# Reading a Binder Interface on a DUF4440 Domain, Mutation by Mutation

The target is a bacterial DUF4440 domain-containing protein, and the binder is a small helical minibinder.

Target sequence: MSLAPIGLALLLFSPQPQPQDQAPVPSPRDVASIEAVVAAVYDVISGPKGEPRDWDRFRSLFVPDARLIPVVVGPEGGATVRVLGVEDYILLADRAMAADGFFEREISRKVDRFGKLAHVFSTYESRRDEADLEPFARGINSFQLLDTGDGGWRVVTIYWDAERPDAPIPDAYLPPAAGPSPDRP

Starting binder sequence: MVDYDKAGKEVREKLREKMKSYGEDIFQELWEKIKKKARKKGLSADEFVEWLKKIYKMYEYSIFMLMLYLE

Here is the predicted structure of the unmutated complex.
């Protein structure tokens, strides 16, 4: 059914449609909760070497004009950020995944929620092969999420930094030694 | 003008081998960006080789992060 009633005719004549106007509709399961949308991000970017990712599913998880913002530390020692749109990220990630397997999973999560806003501080591990004993990288994804109401949750921003020898991940953001037992000190 | 292709040949070929599954076109694009960044930094031939060794080692396991650094 057309989403373009008379009041939206101007949008249909736009020479360059905005990403939201053409964004794929997410699976309701992917966006049903804070936990679901974060898991869907990790799942959609994961896969073996040479396997195309479902970039339409990826697009469906974000608001229009969402940002993906890695911290970049160069050999000169300084830190900067790169501010990527969803399409910028897809271009770079798709190139990387042609050559290497990439499996990223969450190992710890802290959530703060107020109204329509949620923040998730999500510790991740990255592997080339799912069976690898050790990750090649760890870090923290800072997710800013929006509760859209009837349409489910969406990512507004992912801001992240990778663990370095001089910046180990604090114990507060790692799994408990005995597994998920929150009453352990 | 420093000839970065000549100066960096040894590390360039190691990088090409690491990136062979990406294809030659993507490798050449990355190499041109490496040279562009070196020119903006004003690196001498010796400085370029040392810098190139550092970024090769730093991004050894993440071509994605190397691409981000070079943007």
């Amino acid at each position: 059914m057309s989403l373009a009633p008379i009041g939206l005719a101007l949008l249909l004549f736009s020479p360059q449609p905005q990403p939201q106007d053409q964004a794929p509709v997410p699976s309701p399961r992917d966006v049903a909760s804070i936990e679901a949308v974060v898991a869907a991000v990790y799942d959609v970017i994961s896969g073996p070497k040479g396997e195309p990712r479902d970039w339409d599913r990826f697009r469906s998880l974000f608001v229009p004009d969402a940002r993906l913002i890695p911290v970049v530390v160069g050999p000169e020692g300084g830190a900067t950020v790169r501010v990527l749109g969803v399409e910028d990220y897809i271009l770079l990630a798709d190139r990387a995944m042609a050559a290497d397997g990439f499996f990223e999973r969450e190992i710890s999560r802290k959530v703060d929620r107020f109204g329509k806003l949620a923040h998730v501080f999500s510790t991740y591990e990255s592997r080339r092969d799912e069976a690898d004993l050790e990750p090649f990288a760890r870090g923290i994804n800072s997710f800013q999420l929006l509760d859209t109401g009837d349409g489910g949750w969406r990512v507004v921003t992912i801001y992240w930094d990778a663990e370095r020898p001089d910046a180990p991940i604090p114990d507060a953001y790692l799994p408990p030694a005995a597994g998920p037992s929150p009453d352990r000190p | 003008m420093v000839d970065y292709d000549k100066a960096g040949k040894e590390v360039r070929e190691k990088l090409r081998e690491k990136m062979k599954s990406y294809g030659e076109d993507i490798f050449q694009e990355l190499w041109e960006k490496i040279k562009k960044k070196a020119r903006k930094k004003g690196l001498s031939a010796d400085e370029f080789v040392e810098w190139l060794k550092k970024i090769y080692k730093m991004y050894e396991y993440s071509i994605f992060m190397l691409m981000l650094y070079l943007e």

Every structure and every binding effect described here was computed, not measured at the bench.

## The R95 bridge, the R128 loop and the V72–P75 stretch

The first mutant combines E29Q + S62W + Y69H. In the parent, E29 on the binder's helix 2 forms a salt bridge with the target's R95. S62, in the loop before helix 4, only grazes R128, while Y69 on helix 4 lies against V72, G74 and P75. With E29Q + S62W + Y69H, the binder is predicted to hold the target far less firmly, so the parent stays as it is. The model offers no trustworthy placement for the new side chains. Glutamine has no charge to pair with R95, which may contribute, but three mutations came together and the loss can't be pinned on one.

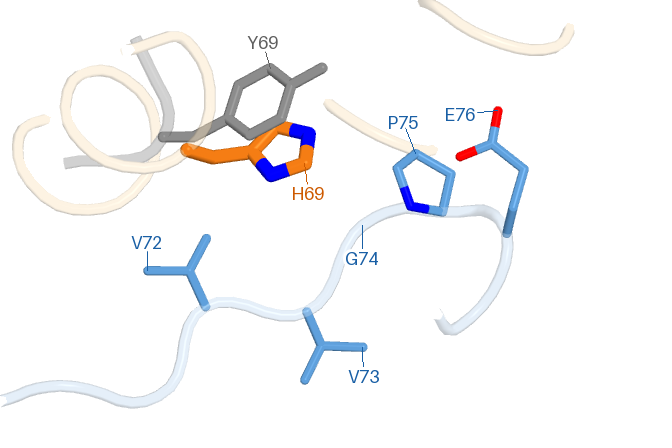
Y69H in close-up, with the old side chain in gray, the new one in orange and target residues V72, V73, G74, P75 and E76 in blue. Only one of the repeated predictions is pictured each time, with dashes for its possible hydrogen bonds; a bond that most other predictions lack is treated as absent in the text.

Next comes A38G + Y61K + E71W. A38, on helix 2, has no lasting contact with the target. Y61, in the loop, hydrogen-bonds to R128 through its own backbone, and E71, at the chain's end, just brushes R82. Assessed with A38G + Y61K + E71W, the binder is predicted to outperform the parent, and all three mutations carry forward. K61 keeps the backbone hydrogen bond, as a bond that doesn't depend on the side chain can. W71 now lies against R82 and hydrogen-bonds to it through its backbone. Elsewhere, I26 reaches R95 and W51 reaches P75, though Y69 gives up P75. The broad tryptophan probably helps by covering more of R82, but its share of the gain isn't isolated.

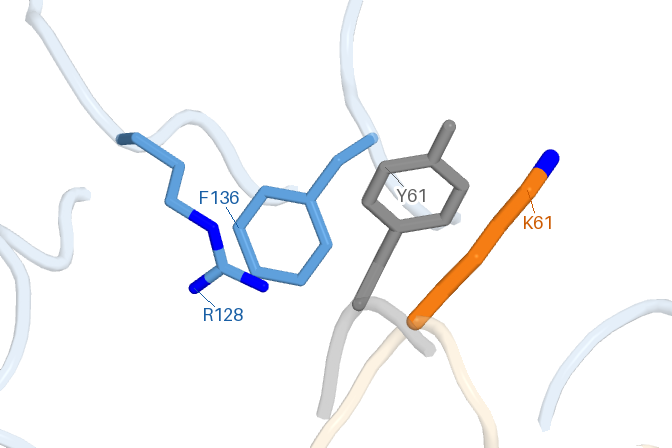
Y61K in close-up, with target residues R128 and F136.

S62I is tested alone on the new parent, where S62 still has only a faint contact with R128. Now, when it comes to S62I, binding to the target is predicted to get far worse, and the mutation is dropped. I62 does find a greasy partner in the target's F136, but the binder's M67 loses its packing on L92. One hydrophobic contact is traded for another, which doesn't fully explain so large a drop.

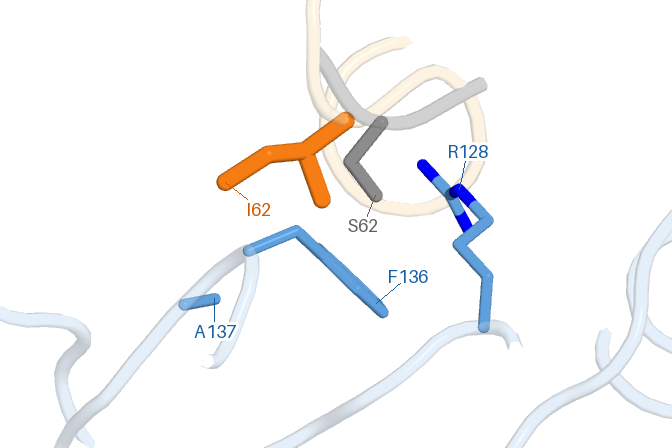
S62I in close-up, with target residues R128, F136 and A137.

## Helix 3 against V73 and P75

Y59G strips a side chain from helix 3. In the parent, the Y59 side chain hydrogen-bonds to the backbone of the target's V73. Once Y59G is made, the interaction with the target is predicted to be severely undermined, and the parent keeps its tyrosine. No reliable pose emerges for the mutant. Glycine has no side chain with which to make that hydrogen bond, and this is the likeliest reason, since nothing else was changed.

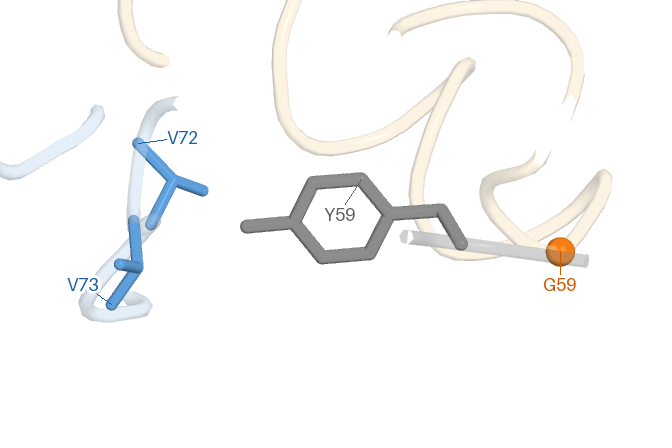
Y59G in close-up, laid onto the parent's pose, with target residues V72 and V73.

One helical turn away, M58A shortens a long side chain. M58 packs against V73, G74 and P75 in the parent. The M58A variant is predicted to bind the target better, and A58 joins the parent. A58 itself hardly meets P75, so the gain must come from elsewhere. Y69 regains P75 and adds a backbone hydrogen bond to R82, while W71 extends to L84. Y22 loses R95 and W51 loses P75 in exchange. A plausible reading is that the smaller alanine leaves room for its neighbors to settle.

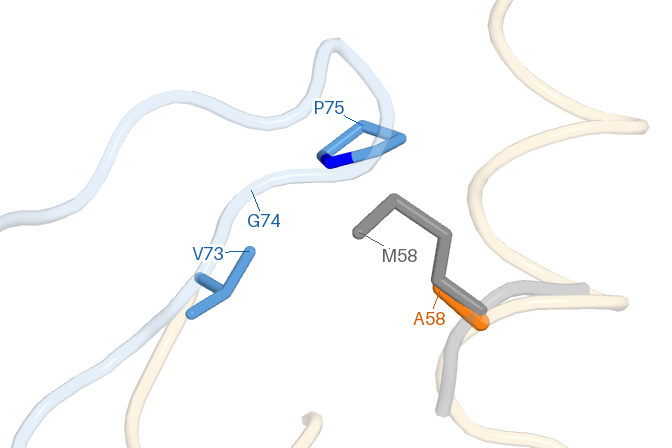
M58A in close-up, with target residues V73, G74 and P75.

## The helical face around R95 and L92

Y22G + Y59E + M67K touches three helices at once. Y22, on helix 1, packs on A96 and A99; Y59 has its side-chain hydrogen bond to the V73 backbone; M67, on helix 4, rests on R95. With Y22G + Y59E + M67K, the binder is predicted to hold the target far less firmly, and none of the three is kept. The model can't place the mutant with confidence. Glycine gives up the packing of Y22, and K67 would put a positive charge near the positive R95. Either could hurt, and the test doesn't separate them from Y59E.

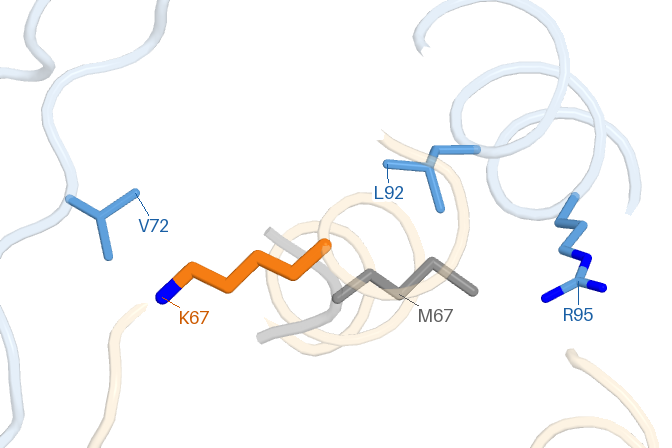
M67K in close-up, laid onto the parent's pose, with target residues V72, L92 and R95.

I26F + E29K + A58V returns to helix 2 and to the recently shortened position 58. In the parent, I26 packs on R95, E29 holds its salt bridge with R95, and A58 lightly meets P75. Assessed with I26F + E29K + A58V, the binder is predicted to underperform the parent, by a plain margin rather than a large one. F26 turns to L92, K29 has no steady partner, and V58 makes only light contact with V73 and P75. Y69 loses both P75 and its hydrogen bond to R82, and S21 loses its hydrogen bond to the A99 backbone. Swapping an acid for a base beside R95 replaces attraction with repulsion, a likely part of the cost, though the mutations weren't tested apart.

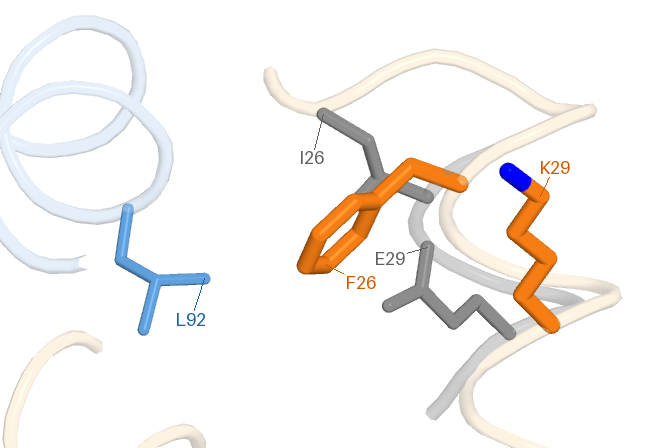
I26F and E29K in close-up, with the old binder laid onto the new pose and target residue L92.

## The R128 loop and the A99 end

S62I comes up again, this time on the parent that carries A58. S62 still only skims R128. Now, when it comes to S62I, binding to the target is once more predicted to get far worse, so serine stays. This time there is no dependable pose, and so no new contacts to read. The contacts don't say why, but the result holds in both backgrounds.

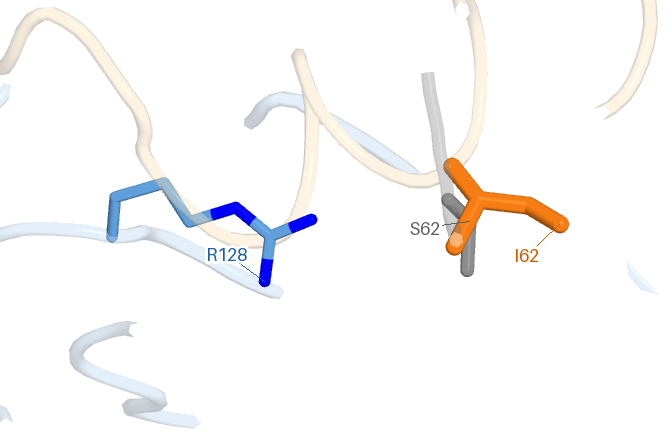
S62I in close-up, laid onto the parent's pose, with target residue R128.

S21D + Y59E + K61V spans helix 1, helix 3 and the loop. S21 packs on A99 and its side chain hydrogen-bonds to that residue's backbone. Y59 bonds to the backbone of V73, and K61 uses its own backbone to reach R128. Once S21D + Y59E + K61V is made, the interaction with the target is predicted to be badly undermined, and the parent is unchanged. The modelled pose is too uncertain to show what replaces the old contacts. Y59E removes an aromatic, uncharged side chain and brings in a negative charge, a plausible problem, but the blame remains shared.

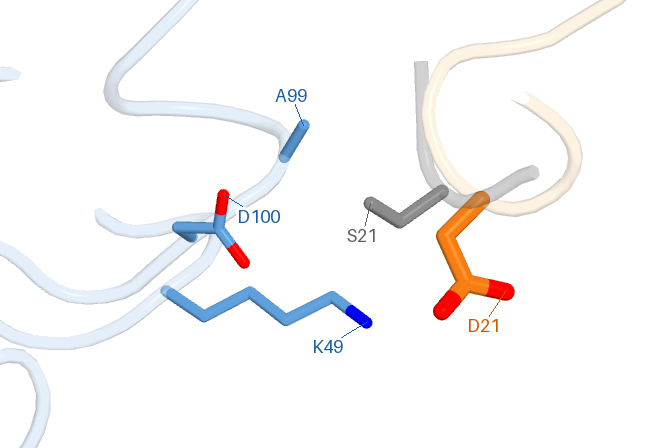
S21D in close-up, with target residues K49, A99 and D100.

## Helix 4 and the chain end

Y22W + M65P + L68V alters helix 1 once and helix 4 twice. Y22 packs on A96 and A99, M65 slightly touches V71, and L68 packs on P70 while its backbone hydrogen-bonds to R82. The Y22W + M65P + L68V variant is predicted to bind the target far worse, and it goes no further. W22 keeps both alanines, and V68 packs on P70 and R82, but the backbone bond to R82 is gone. F64 also loses A93 and A96. Proline tends to disrupt helices, so M65P is a reasonable suspect, though not an isolated one.

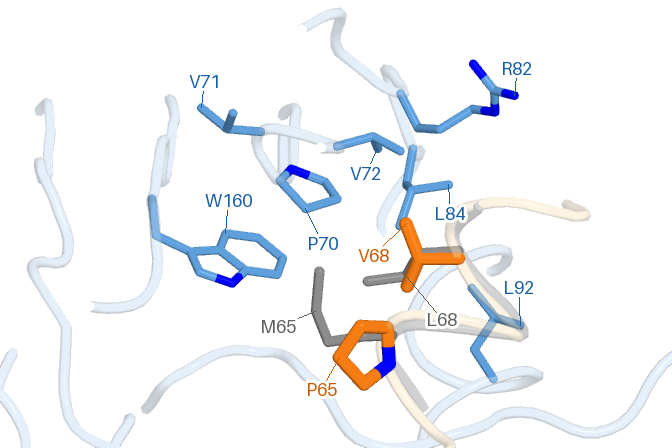
L68V and M65P in close-up, with target residues P70, V71, V72, R82, L84, L92 and W160.

K37Y + F64I + Y69F follows. K37 sits near R82, two positive charges side by side. F64 packs into Y89, L92, A93 and A96, and Y69 covers V72, G74 and P75 while its backbone bonds to R82. With K37Y + F64I + Y69F, the binder is predicted to hold the target far less firmly, and the parent keeps all three residues. No firm pose is available. Isoleucine lacks the flat ring that F64 lays over this greasy patch, which may matter, but the trio can't be untangled.

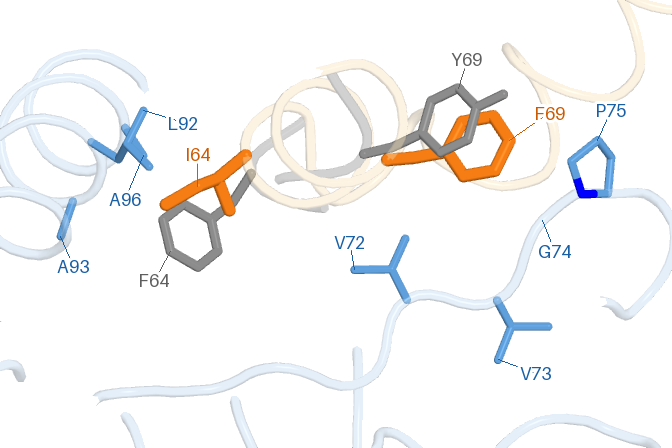
Y69F and F64I in close-up, with target residues V72, V73, G74, P75, L92, A93 and A96.

K54I + M67Q + W71K changes helix 3, helix 4 and the chain end. K54 lightly touches P75, M67 packs on R95, and W71 spreads over R82, L84, D88 and L92. Assessed with K54I + M67Q + W71K, the binder is predicted to fall far short of the parent, and W71 is retained. I54 does pack on P75, but Q67 only skims L92 and R95, and K71 barely meets R82 and L84. Replacing a broad aromatic with a positive charge beside R82 probably costs binding, alongside whatever M67Q contributes.

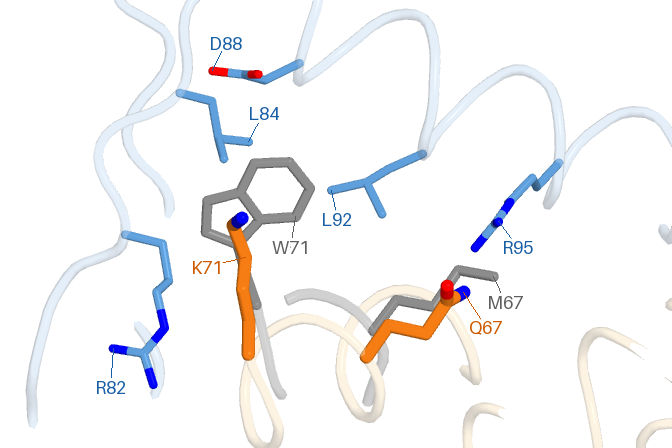
W71K and M67Q in close-up, with target residues R82, L84, D88, L92 and R95.

## Charges at E76 and R95, and packing at P70

I26V + K41R + E60K makes three modest swaps. I26 packs on R95, K41 sits loosely by E76, and E60, in the loop, has no steady contact. Now, when it comes to I26V + K41R + E60K, binding to the target is predicted to get better, and all three enter the parent. R41 forms a salt bridge with E76, and Y59 adds packing on P75. V26 touches R95 less than isoleucine did, and K60 still meets nothing. The new charge pair is the likeliest source of the gain, although it wasn't tested alone.

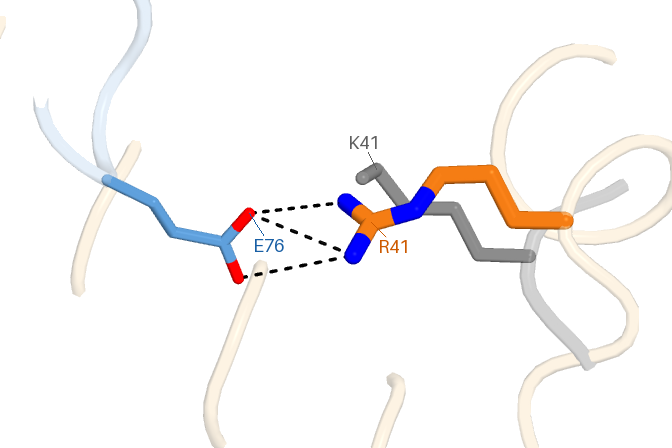
K41R in close-up, with target residue E76.

Y22F + K54E + Y69L follows on that parent. Y22 packs on A96 and A99, K54 on P75, and Y69 on V72, G74 and P75, with its backbone bonded to R82. Once Y22F + K54E + Y69L is made, the interaction with the target is predicted to be heavily undermined, and the parent stands. The whole pose shifts. F22 and E54 keep their packing and even widen it, but L69 trades G74 and P75 for P70 and loses the R82 bond. The salt bridges from E29 to R95 and R41 to E76 both break. Leucine's lack of an aromatic ring may explain the lost packing at 69, but not necessarily the shift.

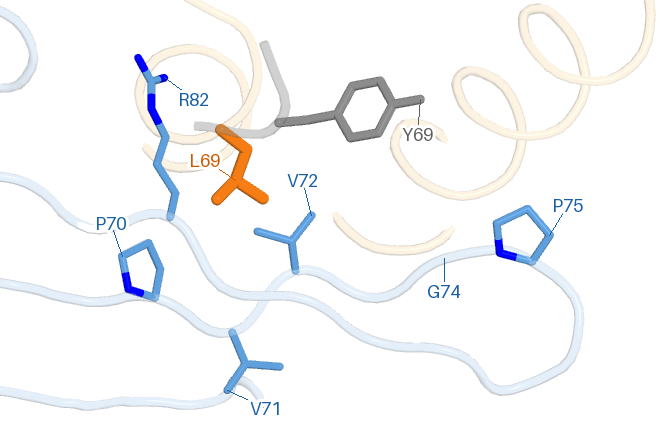
Y69L in close-up, with target residues P70, V71, V72, G74, P75 and R82.

E29L tests the R95 salt bridge by itself. The E29L variant is predicted to bind the target worse, plainly but not drastically, and glutamate stays. L29 has no steady contact. D25 picks up a salt bridge with R95, and Y22 shifts to L92 and R95, but S21 loses A99 altogether and Y22 stops packing there. An uncharged leucine can't pair with R95, and the substitute bridge from D25 apparently doesn't make up for the rearrangement.

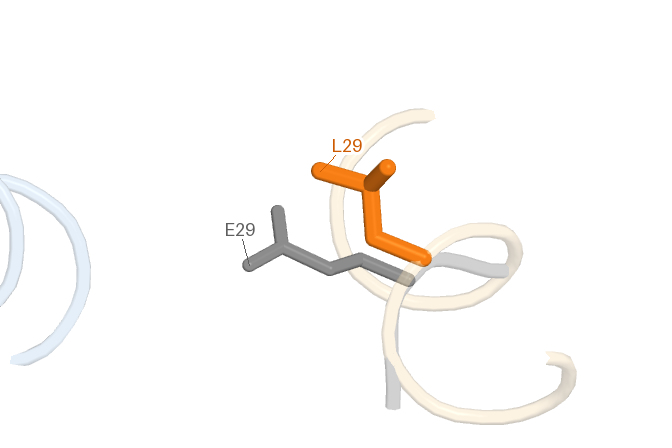
E29L in close-up, with the old binder laid onto the new pose and no target residue near enough to be drawn.

L68W enlarges a side chain on helix 4. L68 packs on P70, and its backbone hydrogen-bonds to R82. With L68W, the binder is predicted to hold the target less firmly, and leucine remains. W68 keeps both contacts and adds W160, while M67 gains R95. The contacts don't explain the loss. The larger side chain may carry a cost that they don't show.

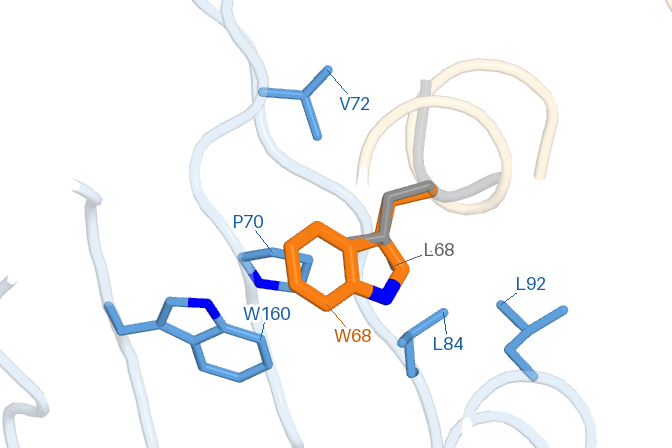
L68W in close-up, with target residues P70, V72, L84, L92 and W160.

## The final interface and what this target wants

The overall best is the parent that came out of I26V + K41R + E60K. It also carries A38G, Y61K, E71W and M58A, and it is predicted to bind far better than the starting design.

Final binder sequence: MVDYDKAGKEVREKLREKMKSYGEDVFQELWEKIKKKGRKRGLSADEFVEWLKKIYKAYKKSIFMLMLYLW

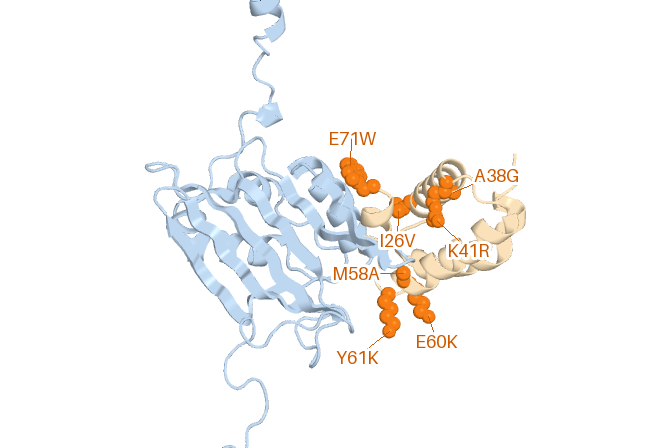
The whole final complex, with the target in pale blue, the binder in pale orange and the side chains that differ from the start as orange spheres.

The predictions favor aromatic side chains at several positions. Y59 is the clearest case: glycine alone was costly there, and glutamate appeared only in mutants that fared far worse. F64 covers the greasy patch of Y89, L92, A93 and A96, Y69 covers V72, G74 and P75, and W71 lies over R82, L84, D88 and L92. Replacements at these three did badly, but always in company, so their individual weight is uncertain.

Charge should complement the target. An acid at 29 suits R95, as the leucine test shows on its own, and arginine at 41 appears to suit E76. Positive charge near R95 or R82 looks risky, although K37 is tolerated by R82 in the final design.

Size matters too. Position 58 favors a small alanine over methionine, position 68 favors leucine over tryptophan, and position 62 favors serine over isoleucine. S21 and Y22 look useful at the A96 and A99 end, but no mutation there was tested alone. The mutations to avoid are bulky, greasy side chains at 62, loss of the tyrosine at 59 and loss of the acid at 29. Proline within helix 4 is best avoided too, on general grounds more than on proof from this series.